Mutating a minibinder against a 4'-phosphopantetheinyl transferase

Our target is a 4'-phosphopantetheinyl transferase from Bacilli, or possibly one domain of it: MVEEAIELLKQQTGIATKAEDWGEESVTLGSYEVDPDTIPVGIELPSFVLATMYLYMANQQEFVVYFLEDSFTHQSIAKGLLVDGKLVWSAV

Our starting design is a minibinder of 91 residues: DIIIIIIAAAGSLSYRGRRLFRYIRRARRRARFVNRARNREKRRRFIEAFLLVYNKMREALRQVTAEERRLFREYIERLERLYRRYRRELR

This is the structural model for those sequences.
Amino acid sequence: MVEEAIELLKQQTGIATKAEDWGEESVTLGSYEVDPDTIPVGIELPSFVLATMYLYMANQQEFVVYFLEDSFTHQSIAKGLLVDGKLVWSAV
Amino acid sequence: DIIIIIIAAAGSLSYRGRRLFRYIRRARRRARFVNRARNREKRRRFIEAFLLVYNKMREALRQVTAEERRLFREYIERLERLYRRYRRELR
């Protein structure tokens, strides 16, 4: 949910945001669409993942908080924060 | 259209072609965020996000084969028209 994105951004950057500041999208991606540099090292992806992405843009910086799940089981795979497309924090 | 992209992703694209494909898809997603933005300030912020991704897409485009450019030509042309429109909107 967007509340997790708000908390994660605050924890990692100190930036406070409101739910209305964020865009949200969920999309099924093939594993080939996931940039390996944006997820934890050594993670093996199933063929299809459900990606939920939260977008916040301010002061010419792009913040994306993502949550990846197995598309069939919905088991959590990874989550992370991207700043200007670079992974700054992630967890399994 | 989508069938062609799926077939290409299944093994006929180079590493650089897959990267271009990812940036094209990402830019299209940013445009969806722009379209869903409910206020002018948020819309302008998401346009800036689109412009950043579009520039990365152009960089990736220089790295691929002529065949790969032809495969994605229509998508790239649509994104270029959108890029020019968004730049005018920000001014």
């Amino acid at each position: 949910m967007v509340e997790e994105a708000i908390e994660l951004l605050k924890q990692q950057t100190g930036i406070a945001t409101k739910a209305e500041d964020w865009g949200e999208e969920s999309v099924t991606l093939g594993s080939y669409e996931v940039d390996p540099d944006t997820i934890p090292v050594g993670i093996e992806l199933p063929s299809f993942v459900l990606a939920t992405m939260y977008l916040y843009m301010a002061n010419q910086q792009e913040f994306v908080v993502y949550f990846l799940e197995d598309s069939f089981t919905h088991q959590s795979i990874a989550k992370g924060l991207l700043v200007d497309g670079k992974l700054v924090w992630s967890a399994v | 259209d989508i069938i062609i992209i799926i077939i290409a992703a299944a093994g006929s694209l180079s590493y650089r072609g897959r990267r271009l494909f990812r940036y094209i898809r990402r830019a299209r997603r940013r445009a969806r965020f722009v379209n869903r933005a409910r206020n002018r300030e948020k819309r302008r912020r998401f346009i800036e996000a689109f412009l950043l991704v579009y520039n990365k897409m152009r960089e990736a485009l220089r790295q691929v084969t002529a065949e790969e450019r032809r495969l994605f030509r229509e998508y790239i042309e649509r994104l270029e028209r959108l890029y020019r429109r968004y730049r005018r909107e920000l001014r």

At the site, the target's strands present Gly23 and the hydrophobic Met53, Leu55 and Met57, along with the acidic Glu24, Glu25 and Glu62. Its helices add Glu20, Tyr32, Glu33 and Pro36, and its loops add Trp22, Val34 and Asp35. The binder meets this surface with helices 2 and 3.

Every structure and every change in binding here is computed by a model that judges predicted interfaces, and none is measured. Each trial mutates the best design so far, the template, and is compared with it.

We begin with p.Arg25Leu + p.Arg45Glu, which is predicted to be tolerated, with no gain to keep. On binder helix 2, Leu25 rests against target Glu33, where arginine made a salt bridge. On helix 3, Glu45 lies against target Met57 just as arginine did. That contact survives a charge reversal, so it probably relies on the side chain's carbon stem.

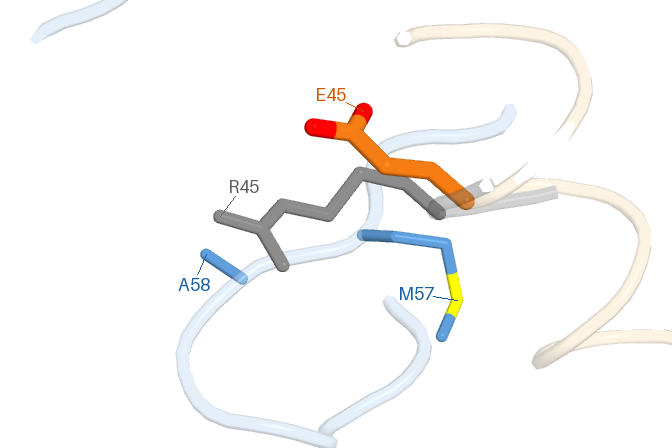
The p.Arg45Glu mutation near target Met57 and Ala58, with the old side chain gray, the new one orange and target residues blue. Here and below, any dashes link polar atoms that lie close in one sampled model; a bond that most other predictions lack is treated as absent in the text.

With p.Arg25Lys + p.Phe33Ile, predicted affinity falls. Binder Lys25 preserves the salt bridge to target Glu33. The binder's Phe33, on helix 2, covers target Gly23, Glu24, Glu25 and Leu55, whereas isoleucine reaches only Glu25 and Leu55. Losing a flat ring over the strand is the likelier cost, though the pair does not separate the two effects.

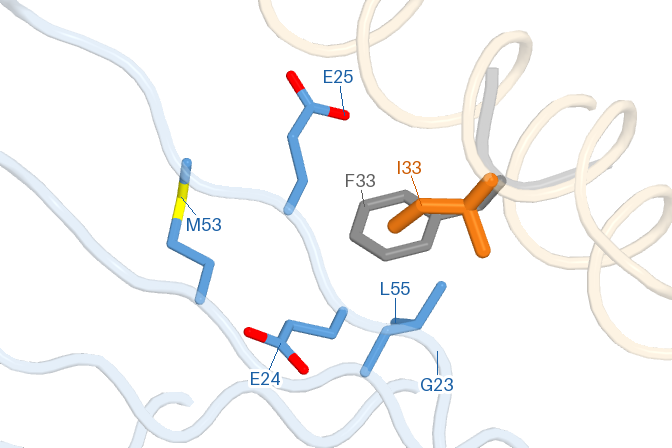
The p.Phe33Ile mutation near target Gly23, Glu24, Glu25 and Leu55.

The pair p.Arg22Ala + p.Arg32Tyr scores far below the template. Both positions are on binder helix 2, where Arg22 lay against target Glu33 and Asp35, and Arg32 formed a salt bridge with target Glu25. The model cannot place the mutant reliably. Removing two positive charges opposite an acidic surface may be responsible, but we cannot apportion the blame.

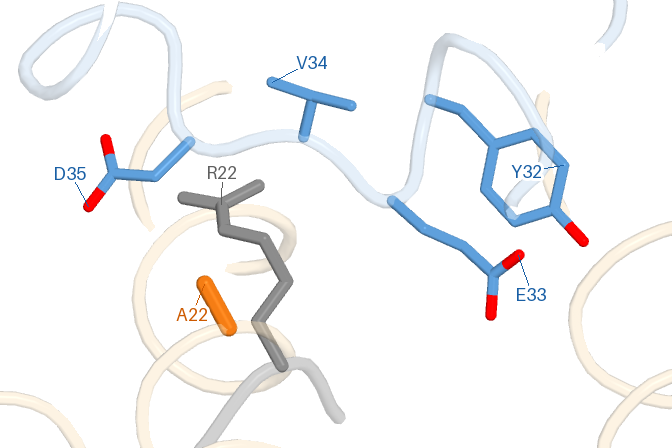
The p.Arg22Ala mutation near target Glu33 and Asp35.

On helix 3, p.Lys42His + p.Phe46Tyr is predicted to be severely damaging. Binder Lys42 hydrogen-bonded to the backbone of target Glu20 and Trp22, and histidine keeps only the bond to Glu20. Binder Tyr46 still touches target Leu55, but replaces phenylalanine's packing against Gly23 with a backbone hydrogen bond. The added hydroxyl may spoil a close fit, although the histidine could also contribute.

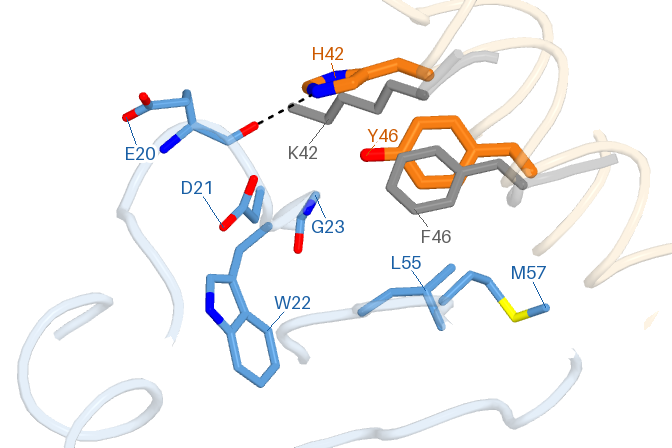
The p.Lys42His and p.Phe46Tyr mutations near target Glu20, Trp22, Gly23 and Leu55.

Now take p.Arg25Met, which scores above the template. The binder gives up its salt bridge to target Glu33, and methionine only grazes that residue. Exposed salt bridges often contribute little, since both charges must shed water to pair. Still, the contacts do not explain the gain, and Met25 goes into the template on the prediction alone.

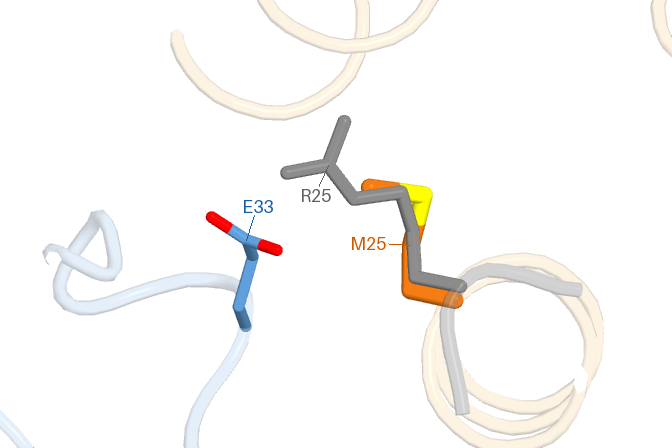
The p.Arg25Met mutation near target Glu33.

Predicted affinity holds steady with p.Ala10Phe. Alanine at this position on binder helix 1 had no consistent partner, while phenylalanine reaches target Tyr32. Two aromatic rings can pack well together, but this added contact brings no clear benefit, and Ala10 stays.

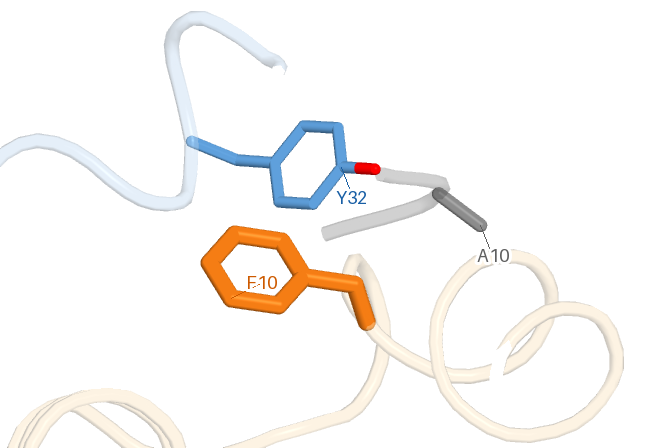
The p.Ala10Phe mutation near target Tyr32, with the old binder laid onto the new pose.

The combination p.Arg32Gln + p.Arg36Ile is predicted to be damaging. Both arginines on binder helix 2 formed salt bridges with target Glu25. Now Gln32 hardly meets that glutamate, and Ile36 just brushes target Glu24. A reasonable inference is that Glu25 needs at least one good polar partner.

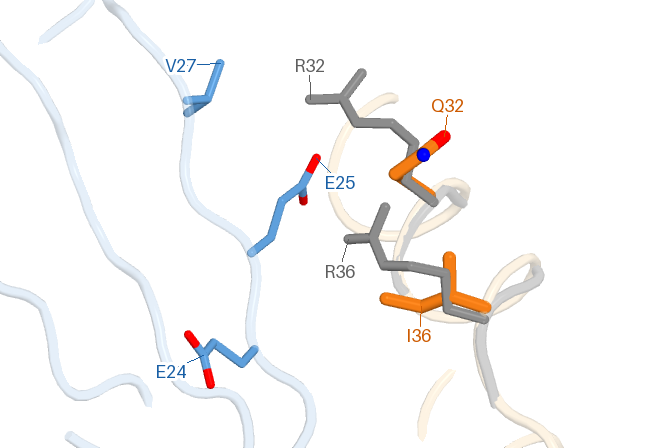
The p.Arg32Gln and p.Arg36Ile mutations near target Glu24 and Glu25.

Predicted affinity falls steeply for p.Arg30Ile + p.Arg32Leu. Arg30, on binder helix 2, lay across target Leu55 and paired with Glu62, and isoleucine scarcely reaches either. Binder Leu32 touches target Glu25 but cannot form a salt bridge. Binder Phe21 also loses target Tyr32 and Glu33. Binder Arg26 picks up Glu62, apparently without making good these losses.

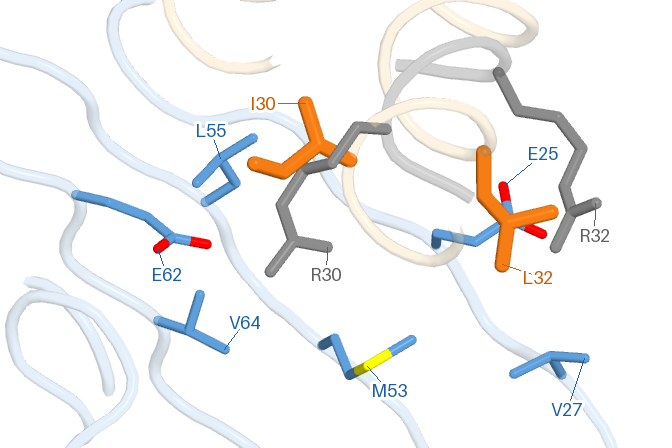
The p.Arg30Ile and p.Arg32Leu mutations near target Glu25, Leu55 and Glu62.

The single mutation p.Lys42Gln is predicted to be tolerated, and the template keeps its lysine. Glutamine holds the hydrogen bond to the backbone of target Glu20, while binder Arg38 takes over the one to Trp22. A neutral donor seems sufficient here. Since histidine kept that same Glu20 bond, suspicion for the earlier loss shifts toward binder Tyr46.

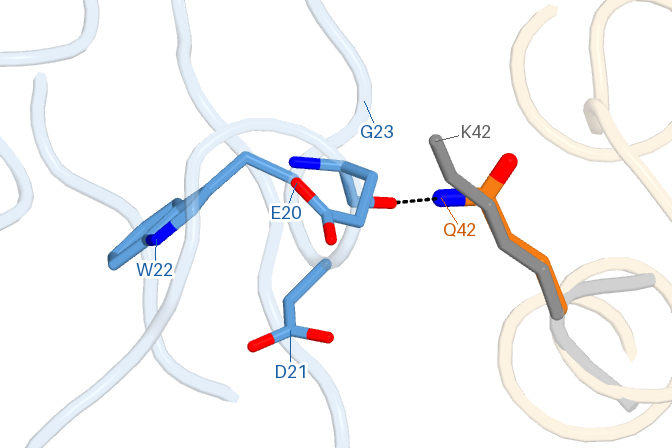
The p.Lys42Gln mutation near target Glu20 and Trp22.

For p.Arg30Lys + p.Phe46Leu, the predicted result is severe damage. No dependable binding arrangement emerges to replace binder Arg30's contacts with target Leu55 and Glu62, or binder Phe46's with Gly23 and Leu55. Both substitutions look conservative, but lysine lacks arginine's broad guanidinium group and leucine lacks a flat ring. Either difference could matter.

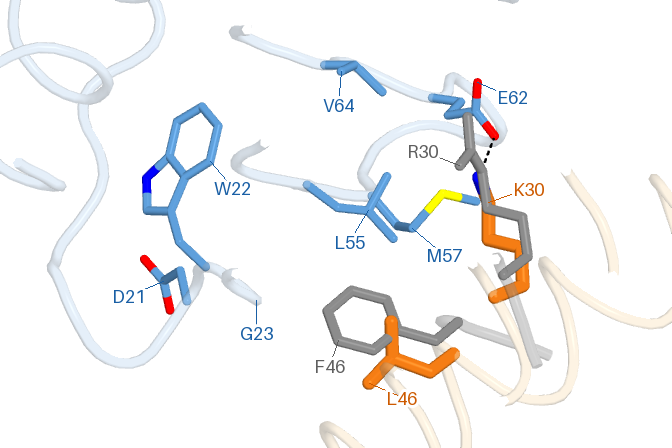
The p.Arg30Lys and p.Phe46Leu mutations near target Gly23, Leu55 and Glu62.

On its own, p.Phe46Ile scores far below the template. The model again finds no convincing placement, and this time one mutation is enough. Target Gly23 has no side chain, leaving a flat stretch of backbone beside Leu55. The binder's phenyl ring probably fits that surface in a way that branched side chains, or a ring bearing a hydroxyl, cannot.

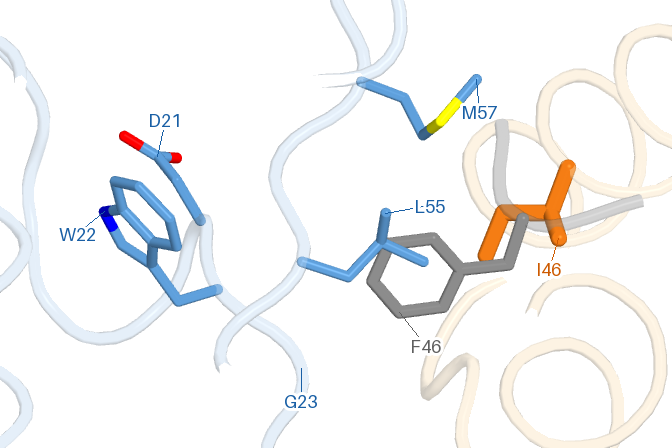
The p.Phe46Ile mutation near target Gly23 and Leu55.

With p.Arg36Asn, predicted affinity is essentially unchanged, so arginine stays. The binder trades packing and a salt bridge with target Glu25 for a hydrogen bond to the same residue. Binder Arg32 is still present, which may be why a neutral partner suffices here when replacing both arginines was costly.

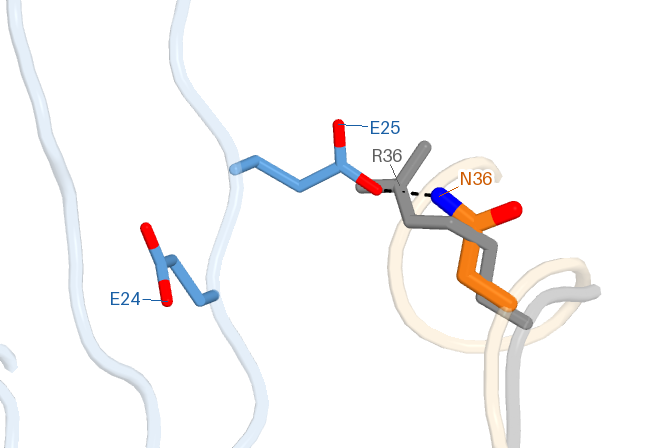
The p.Arg36Asn mutation near target Glu24 and Glu25.

The mutation p.Phe21Ile scores below the template. Phenylalanine on binder helix 2 rested against target Tyr32 and Glu33, whereas isoleucine makes no lasting contact. The neighboring binder Arg22 also loses Glu33. The shorter, branched side chain seems unable to span the gap to this target helix.

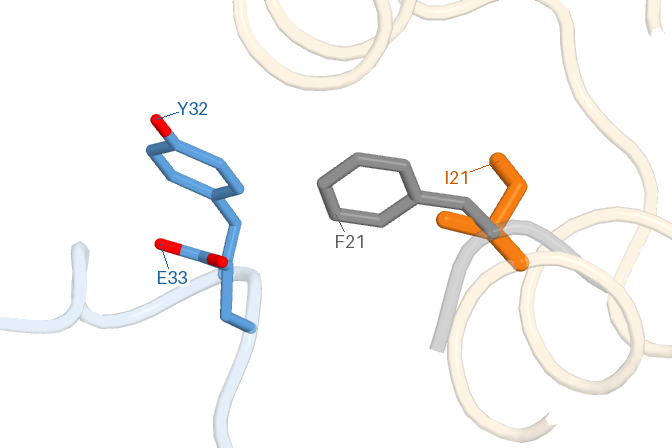
The p.Phe21Ile mutation near target Tyr32 and Glu33.

Under p.Arg30Ala + p.Glu48Gln, predicted affinity falls sharply. Binder Ala30 reaches neither target Leu55 nor Glu62, while position 48 on helix 3 only skims target Met57 before and after. The binder shifts, its Arg26 finds target Glu62, and its Phe21 loses target Tyr32 and Glu33. The missing arginine is the likelier cause, though it was not changed alone.

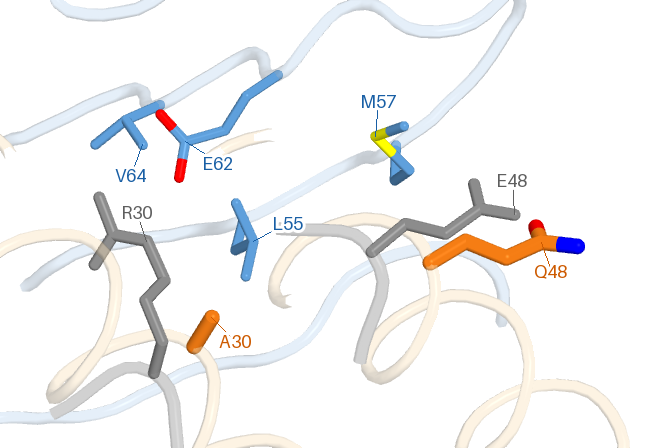
The p.Arg30Ala and p.Glu48Gln mutations near target Leu55, Met57 and Glu62.

Next is p.Ala49Phe, which is predicted to be highly damaging. Alanine on binder helix 3 sat against target Met57, and phenylalanine extends to Leu55 and Glu62 as well. Meanwhile, binder Arg45 loses target Met57 and binder Phe21 loses target Tyr32. The ring probably acts as a wedge, gaining local contact while disturbing the wider fit.

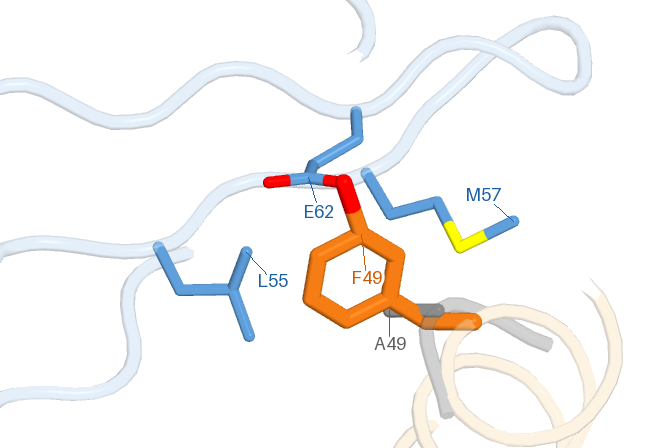
The p.Ala49Phe mutation near target Leu55, Met57 and Glu62.

The charge reversal p.Arg30Glu scores well below the template, a large predicted loss. Where binder Arg30 lay over target Leu55 and paired with Glu62, two negative charges now sit close together. Binder Arg26 and Arg29 both form salt bridges with Glu62, yet do not rescue the design. Repulsion likely contributes, and the other variants at position 30 are consistent with a need for arginine's reach and shape too.

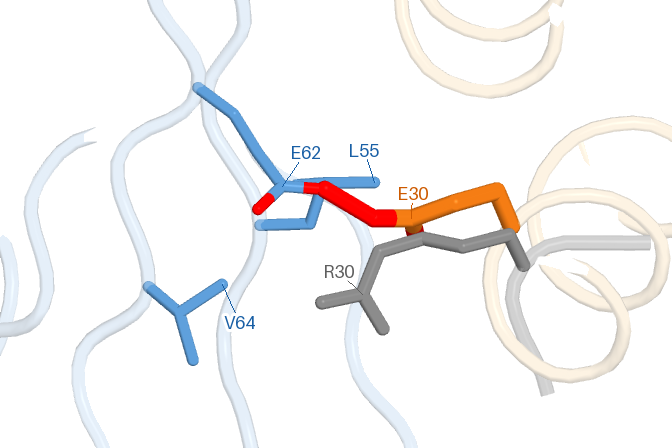
The p.Arg30Glu mutation near target Leu55 and Glu62.

The pair p.Arg22Tyr + p.Arg29Ala is predicted to be advantageous. Binder Tyr22 keeps arginine's contacts with target Glu33 and Asp35, extends across Val34 and Pro36, and hydrogen-bonds to the Val34 backbone. Binder Arg29, also on helix 2, had only glancing contacts, so alanine gives up little.

Nearby, binder Arg18 bonds to the backbone of target Tyr32, although binder Phe21 loses that residue. Binder Arg19 pairs with target Asp35, and binder Ile5 meets target Glu33. A ring that both packs and donates a hydrogen bond plausibly suits this patch, but neither mutation was tested alone. Both join the template.

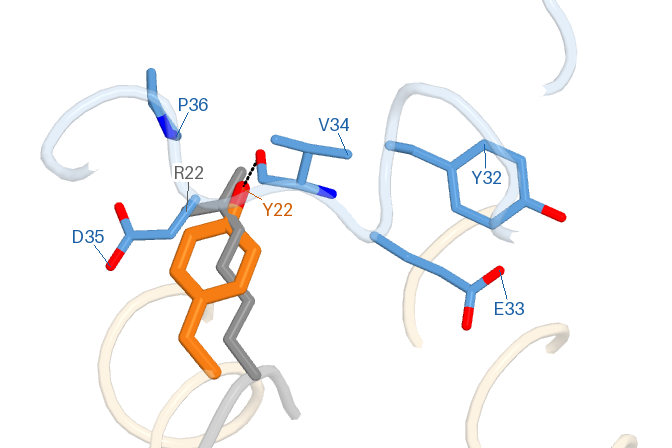
The p.Arg22Tyr mutation near target Glu33, Val34, Asp35 and Pro36.

With p.Arg26Tyr + p.Phe46Ser, predicted affinity falls a long way. In this template, Arg26 on binder helix 2 forms a salt bridge with target Asp35, and binder Phe46 covers target Gly23 and Leu55. The mutant yields no trustworthy complex. Small, polar serine could account for that, given the earlier losses at position 46, so we learn little about Tyr26.

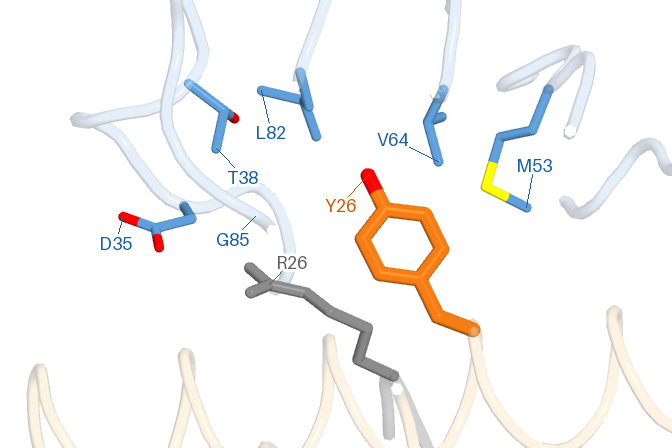
The p.Arg26Tyr mutation near target Asp35 and Thr38.

The mutation p.Arg36Lys scores level with the template and is not carried forward. Binder Lys36 keeps the salt bridge to target Glu25 and adds a hydrogen bond to the Glu24 backbone. Elsewhere, binder Arg26 switches from target Asp35 to Glu62. As with asparagine, position 36 appears flexible about which polar side chain meets Glu25.

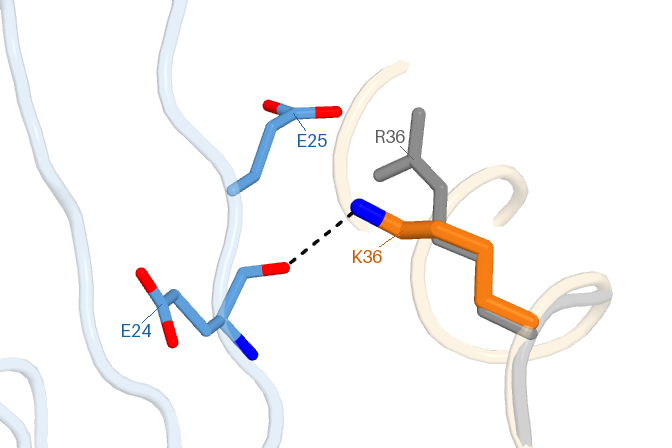
The p.Arg36Lys mutation near target Glu24 and Glu25.

The best design overall carries p.Arg22Tyr + p.Arg25Met + p.Arg29Ala. Its predicted affinity is far above that of the start, and its interface is modelled with confidence.

Its sequence is: DIIIIIIAAAGSLSYRGRRLFYYIMRARARARFVNRARNREKRRRFIEAFLLVYNKMREALRQVTAEERRLFREYIERLERLYRRYRRELR

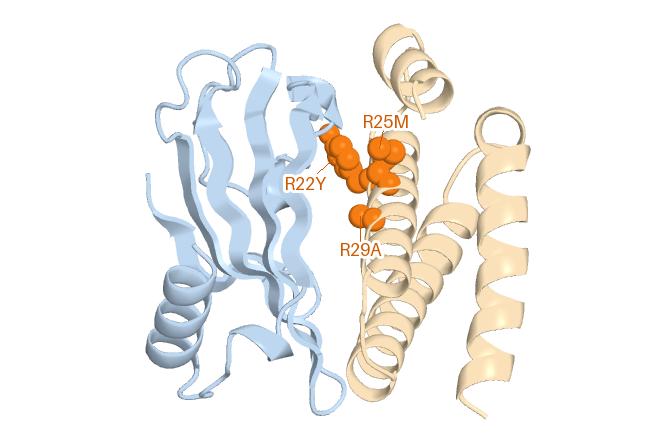
The whole final complex, with the target pale blue, the binder pale orange and the side chains that differ from the start as orange spheres.

So what does this target want? The predictions favor phenylalanine at binder position 46, over target Gly23 and Leu55, and arginine at binder position 30, spanning target Leu55 and Glu62. Every design that replaced either suffered a large predicted loss. They also favor a small residue at binder position 49 against target Met57, and phenylalanine at binder position 21 beside target Glu33. The binder's Phe33, over the Gly23 strand, looks worth keeping, though that evidence comes from a pair.

Around the acidic edges, the predictions favor keeping polar partners for target Glu25, with binder Arg32 retained and arginine, lysine or asparagine at binder position 36. Binder position 42 accepts lysine or glutamine as a donor to the target backbone. Positive charge is not needed everywhere: the model prefers methionine at binder position 25, and Tyr22 together with Ala29, with the tyrosine lying along target Glu33 to Pro36.

What the predictions warn against is a negative charge facing target Glu62, removing both partners of target Glu25, trading the binder's interface rings for branched side chains, and forcing bulk into the close fit against target Met57.